The target was a DUF2442 domain-containing protein from the Bacteroidota/Chlorobiota group.

Target sequence: MSKLLNTEITIVKYKIVPSKFGGNRLDLQIKLNGELRVTWTSSEVLIGMIKDIPAEGFPFSTIIKKVNDQHYEFT

Starting minibinder sequence: SNNPYNYLGHIENAPFSEEISKAYDYYEDVLLAIKKGDVKRAKKIVKKMKKKGFSPSVIRIGKEIIKEYA

Structure prediction before any mutation:
């Protein structure tokens, strides 16, 4: 289970890359408890939300919530 | 997306690097093997990552993916 859910993290930057499942994968550089870490996700909702954030909106702090088995959100 | 796995994982103390991008590509290969029911292939992919010199933390995450989703 991911330790990144329901805790405050900072999204530093991202990449969107082609996924072998088709569509896209979101790769994230984050800060958690003062440490830089990387993560990835296939979440279409997170991809859609992050694409709407202009470059000037980074870094930003968020809490990622699991809304259901197919749906994560930035909050 | 055709990806049935809504996975959100992380690799501690890793910079945004080419090694990490390659590791994530391998993790997708692992998940594709699991989707097809081929757990033996998923394990072979992680062994290949070890032979290619990926760090212990990257290999551990590959094994955890198999444990969680197989």
């Amino acid at each position: 289970m991911s330790k990144l859910l329901n805790t405050e993290i900072t999204i530093v930057k991202y990449k969107i890359v082609p996924s072998k499942f088709g569509g896209n994968r979101l790769d994230l550089q984050i800060k958690l408890n003062g440490e830089l870490r990387v993560t990835w996700t296939s979440s279409e909702v997170l991809i859609g939300m992050i694409k709407d954030i202009p470059a000037e909106g980074f870094p930003f702090s968020t809490i990622i919530k699991k809304v259901n088995d197919q749906h994560y959100e930035f909050t | 997306s055709n990806n049935p796995y809504n996975y959100l994982g992380h690799i501690e103390n890793a910079p945004f690097s080419e090694e990490i991008s390659k590791a994530y590509d391998y993790y997708e290969d692992v998940l594709l093997a699991i989707k097809k029911g081929d757990v033996k292939r998923a394990k072979k992919i992680v062994k290949k990552m070890k032979k290619k010199g990926f760090s212990p933390s990257v290999i551990r995450i590959g094994k955890e993916i198999i444990k969680e989703y197989a």

All structures and binding outcomes described here were computed, and none was measured.

## Mutant 1: Y24L

Introducing Y24L improved predicted binding. In the binder's first helix, tyrosine had contacted target R25, D27 and V38 through W40, hydrogen bonding to the backbone of V38 and T39. Leucine kept only the packing against R25, D27 and W40, while binder N3 and N6 gained contacts around target D69 and Q70. A smaller side chain may have let the binder settle better. Y24L entered the parent sequence.

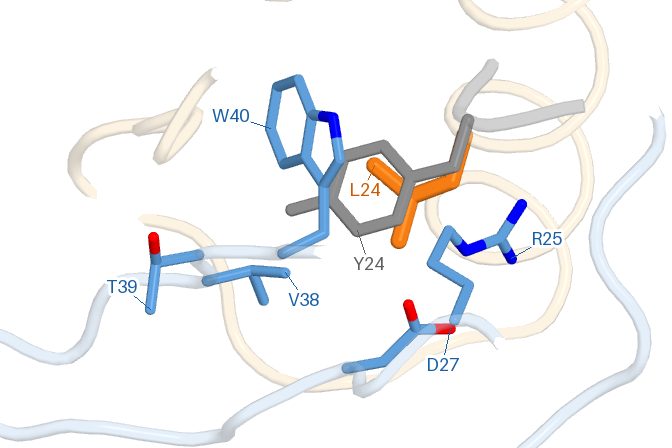
Y24L beside target R25, D27, V38, T39 and W40, with the old side chain gray, the new one orange and target residues blue. Each close-up shows one of several predicted models, with close polar atoms joined by dashes; a bond that most other predictions lack is treated as absent in the text.

## Mutant 2: I61E

Modelled binding after I61E was improved, and the substitution was retained. This position in the binder's third helix only grazed target W40, both before and after, so the contacts did not explain the gain.

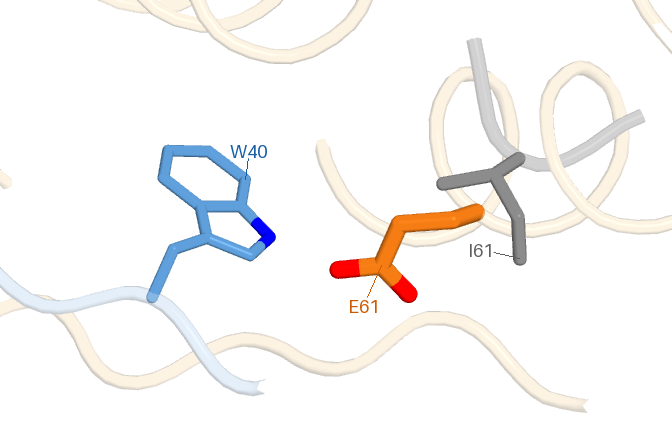
I61E near target W40.

## Mutant 3: I11A

The substitution modelled here was I11A, and it appeared to impair binding. This binder strand position kept its backbone hydrogen bond with target V38, but binder Y7 lost its bonds to target S42. Isoleucine, being β-branched, may have supported the strand better than alanine. The parent sequence was kept.

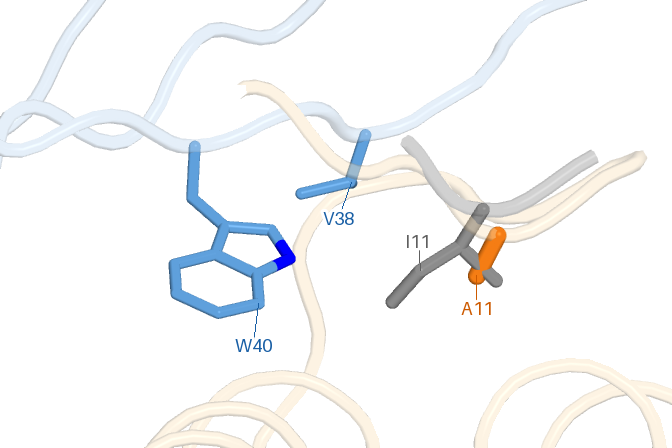
I11A beside target V38 and W40.

## Mutant 4: A14P

With A14P engineered into it, the binder was predicted to be a looser partner. Alanine in this binder loop had rested against target V38 and paired with the backbone of target L36. Proline lost both interactions, keeping only the bond to target Q29, plausibly because it restricts the backbone and has no amide hydrogen. It was not retained.

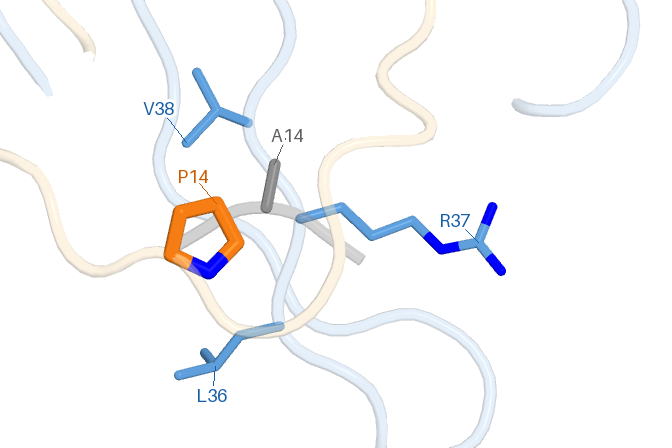
A14P beside target L36, R37 and V38.

## Mutant 5: E28F and K35V

Introducing E28F and K35V into the first helix brought a large decline in predicted binding. Binder E28 had formed a salt bridge with target R25 and hydrogen bonds to target S19 and the K20 backbone, whereas binder K35 had hardly reached target F21. The mutant could not be placed reliably on the target and was discarded. Loss of the glutamate's polar bonds was a likely cause, although neither substitution was isolated.

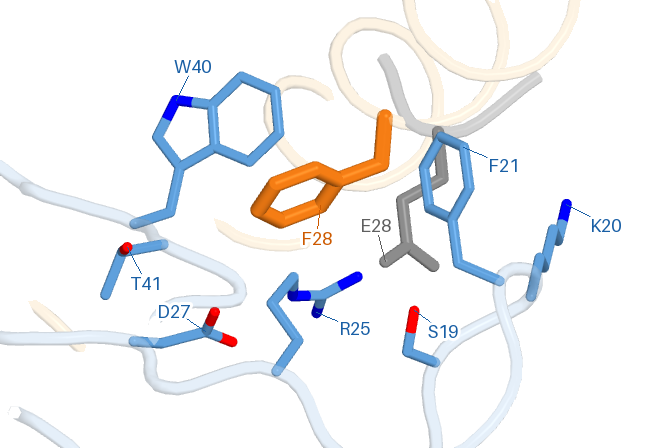
E28F, overlaid on the parent's pose, near target S19, K20, F21 and R25.

## Mutant 6: Y7L and F16V

Computed binding after Y7L and F16V, both in binder loops, was greatly reduced. L7 still touched target W40 but lacked the tyrosine's backbone bonds to target T41 and S42. V16 reached only target K13 and Q29, where phenylalanine had also covered K15, D27, L28 and V38. Either lost aromatic ring could have mattered, and neither substitution was kept.

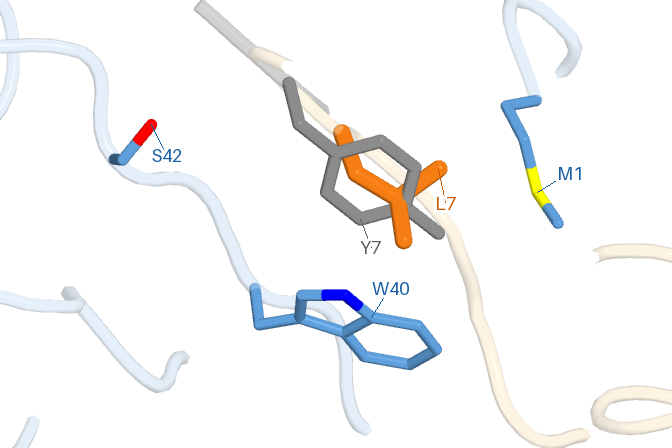
Y7L near target M1, W40 and S42.

## Mutant 7: Y27L

When Y27L was modelled, it appeared to leave binding about the same. Leucine lay against target W40 as tyrosine had, suggesting that this first-helix position did not need an aromatic ring. Binder Y7 lost its bonds to target S42, while binder E61 gained one to target W40. The parent sequence kept Y27.

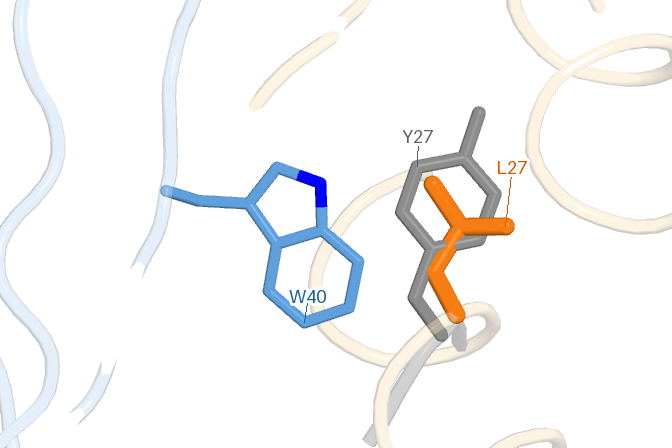
Y27L beside target W40.

## Mutant 8: H10W

A binder carrying H10W was predicted to be a far looser partner. Histidine in the binder strand had touched target L4 and hydrogen bonded to target R37. Tryptophan added contact with target M1 and T39 but lost that bond, and binder Y7 no longer paired with target S42. The larger ring may have disturbed the strand's alignment, and it was rejected.

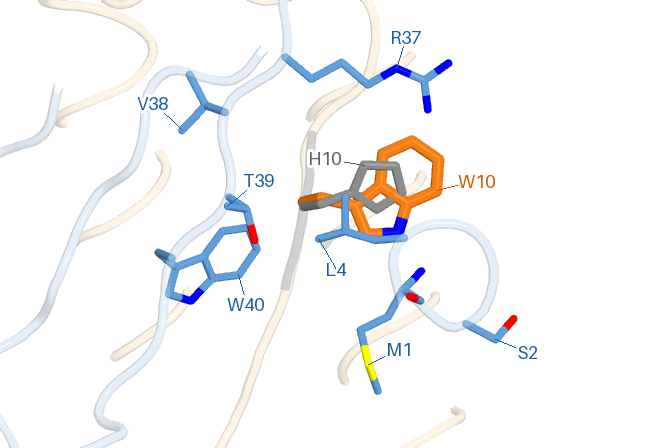
H10W among target M1, L4, R37 and T39.

## Mutant 9: L24W

Introducing L24W caused a large decline in modelled binding. Tryptophan kept the leucine's contacts with target R25, D27 and W40 and added V38, but binder Y7 lost its bonds to target S42. Since leucine had also outperformed tyrosine, the site seemed to suit a compact aliphatic side chain. L24 remained.

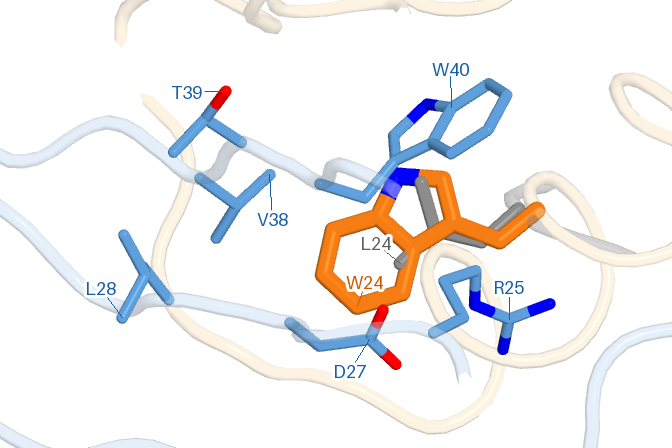
L24W among target R25, D27, V38 and W40.

## Mutant 10: I11M

Predicted binding after I11M was reduced. Methionine preserved the backbone bond with target V38 and reached target W40, but binder L31 and I65 lost contact with that ring. Like alanine, methionine lacks the β-branch that may have steadied the strand. The parent sequence kept I11.

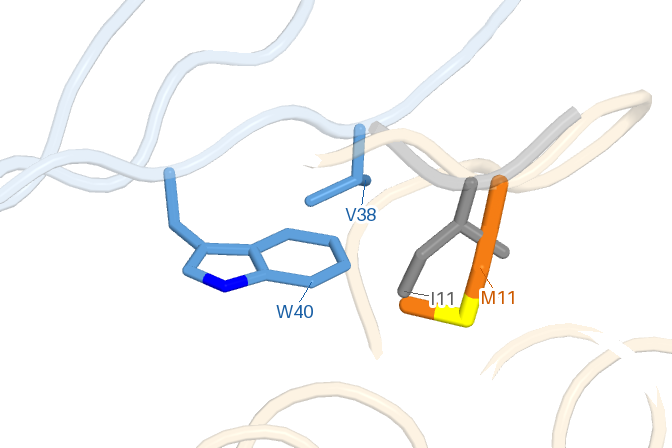
I11M beside target V38 and W40.

## Mutant 11: P4I and N13K

The loop substitutions P4I and N13K were modelled together and appeared to enhance binding. Isoleucine packed against target F21, which proline had only brushed. Lysine gave up the asparagine's hydrogen bonds to target E35 but stayed against it and kept the backbone pairing with target L36. Better hydrophobic contact, a positive charge near E35, or both may have helped. Both joined the parent sequence.

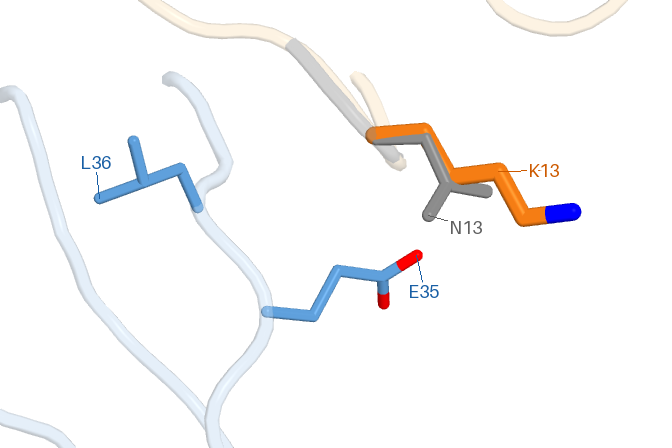
N13K beside target E35 and L36.

## Mutant 12: Y27F and E28I

With Y27F and E28I built in, the binder was predicted to be a much looser partner. F27 maintained the contact with target W40. I28 touched target F21 and R25 but could not reproduce the glutamate's salt bridge or hydrogen bonds. The contacts pointed to position 28, although this pair alone could not establish that. Neither was retained.

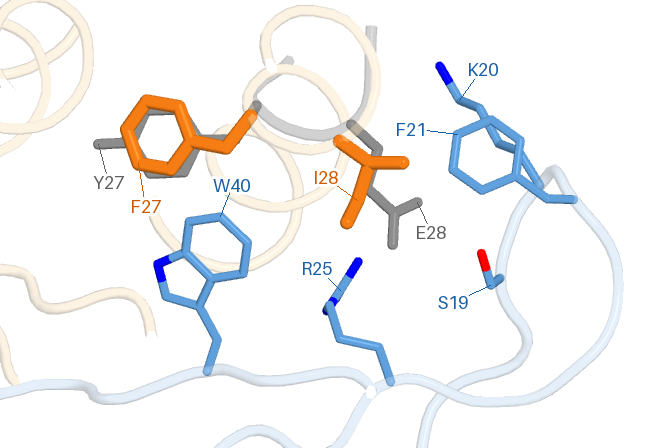
E28I and Y27F near target S19, K20, F21, R25 and W40.

## Mutant 13: H10V and A14M

Introducing H10V and A14M gave a large decline in computed binding. Valine touched target L4 and R37 but lacked the histidine's hydrogen bonds to R37 and the target S2 backbone. Methionine kept the alanine's backbone bonds but not its packing against target V38. The two effects could not be separated, and the parent sequence stood.

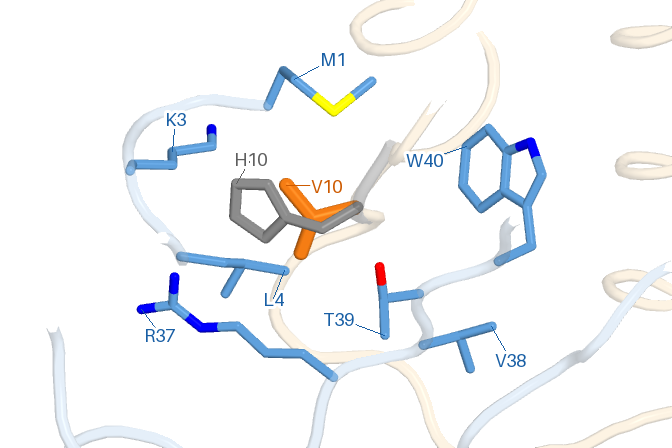
H10V near target K3, L4, R37 and T39.

## Mutant 14: Y27F and E64Y

Modelled binding after Y27F and E64Y was reduced. F27 again lay against target W40. In the binder's third helix, Y64 reached target M1, where glutamate had made no lasting contact. Elsewhere, binder N6, Y7 and H10 lost packing against target D69, R25 and S2, respectively, which may have outweighed the new contact. The pair was dropped.

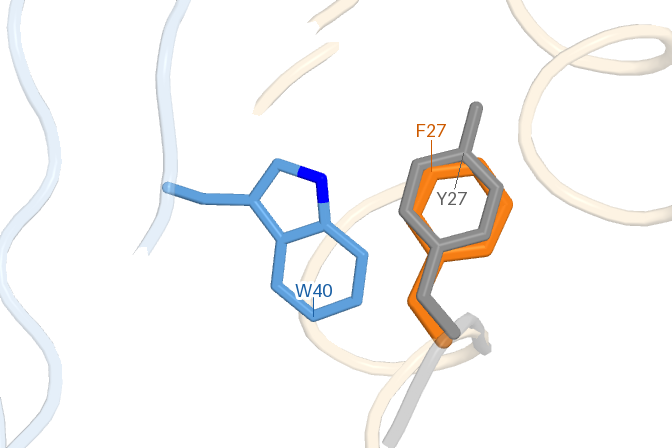
Y27F beside target W40.

## Mutant 15: Y27F

Modelled alone, Y27F appeared to leave binding essentially unaffected. Packing against target W40 persisted, so the hydroxyl seemed dispensable. This implicated E64Y, alone or in combination, in the preceding decline. The parent sequence was unchanged.

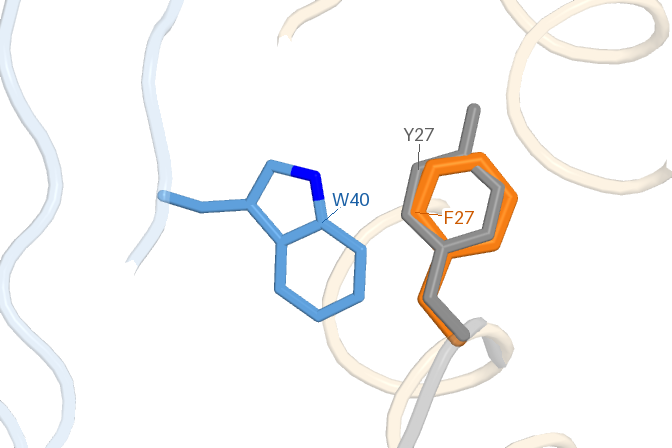
The single substitution Y27F beside target W40.

## Mutant 16: E28I

With only E28I engineered in, the binder was predicted to be a far looser partner. Isoleucine touched just target F21, losing the salt bridge to target R25 and the hydrogen bonds to target S19 and K20. This was enough to account for mutant 12, and suggested that this basic, polar patch called for a carboxylate. E28 was kept.

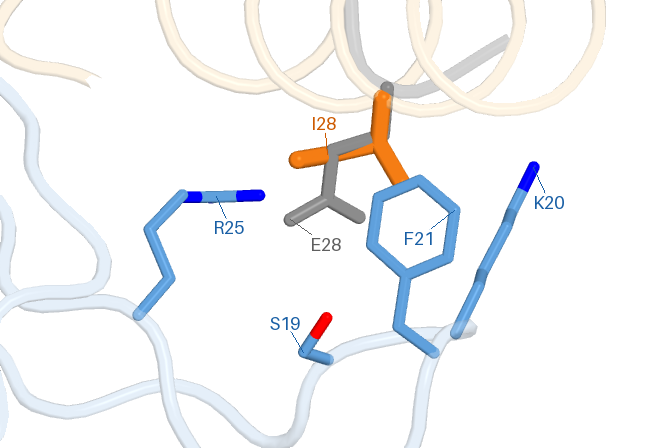
E28I among target S19, K20, F21 and R25.

## Mutant 17: G9H and A14Y

Introducing G9H and A14Y produced a large decline in predicted binding. In the binder strand, glycine had paired with the backbone of target W40, whereas histidine only skimmed target V38. Tyrosine lost the alanine's bonds to target Q29 and L36 and scarcely met either residue. Added bulk at either position may have pushed the backbones apart, and neither substitution was retained.

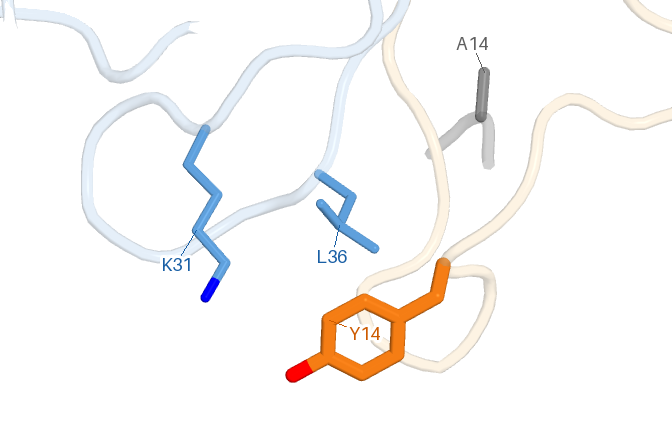
A14Y near target K31 and L36, with the parent binder overlaid on the mutant's pose.

## The final design and the target's preferences

The best design carried P4I, N13K, Y24L and I61E. Its interface was modelled with confidence, and its predicted binding was far better than that of the starting design.

Final sequence: SNNIYNYLGHIEKAPFSEEISKALDYYEDVLLAIKKGDVKRAKKIVKKMKKKGFSPSVIREGKEIIKEYA

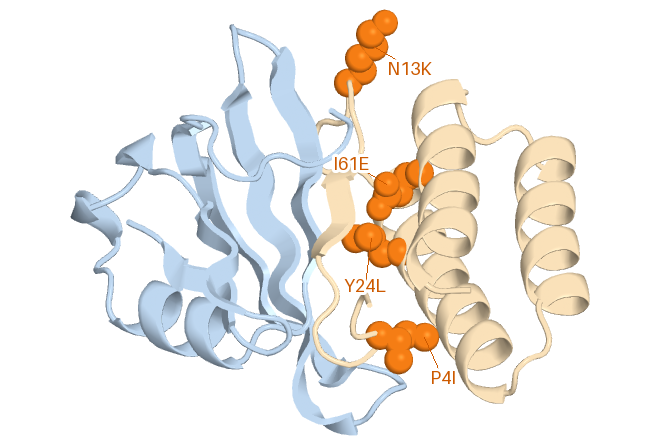
The final complex, with the target pale blue, the binder pale orange and side chains that differ from the start as orange spheres.

The predictions favored a binder whose residues 7 to 14 paired, backbone to backbone, with the target segment from L36 to S42. Within that stretch they preferred a hydrogen-bonding histidine at 10, a β-branched isoleucine at 11 and a small alanine at 14. Support for binder G9, the aromatic Y7 and F16, the hydrophobic I4 and the basic K13 came only from paired substitutions.

In the binder's helices, the predictions favored glutamate at 28 against target S19, K20 and R25, and a compact leucine at 24 against target R25 and W40. Glutamate was also preferred at 61, where it hydrogen bonded to target W40 in the final model, while position 27 accepted tyrosine, phenylalanine or leucine. The changes to avoid were a hydrophobic residue at 28, tryptophan at 10 or 24, and proline at 14, along with extra bulk that gained side-chain contact at the expense of backbone pairing.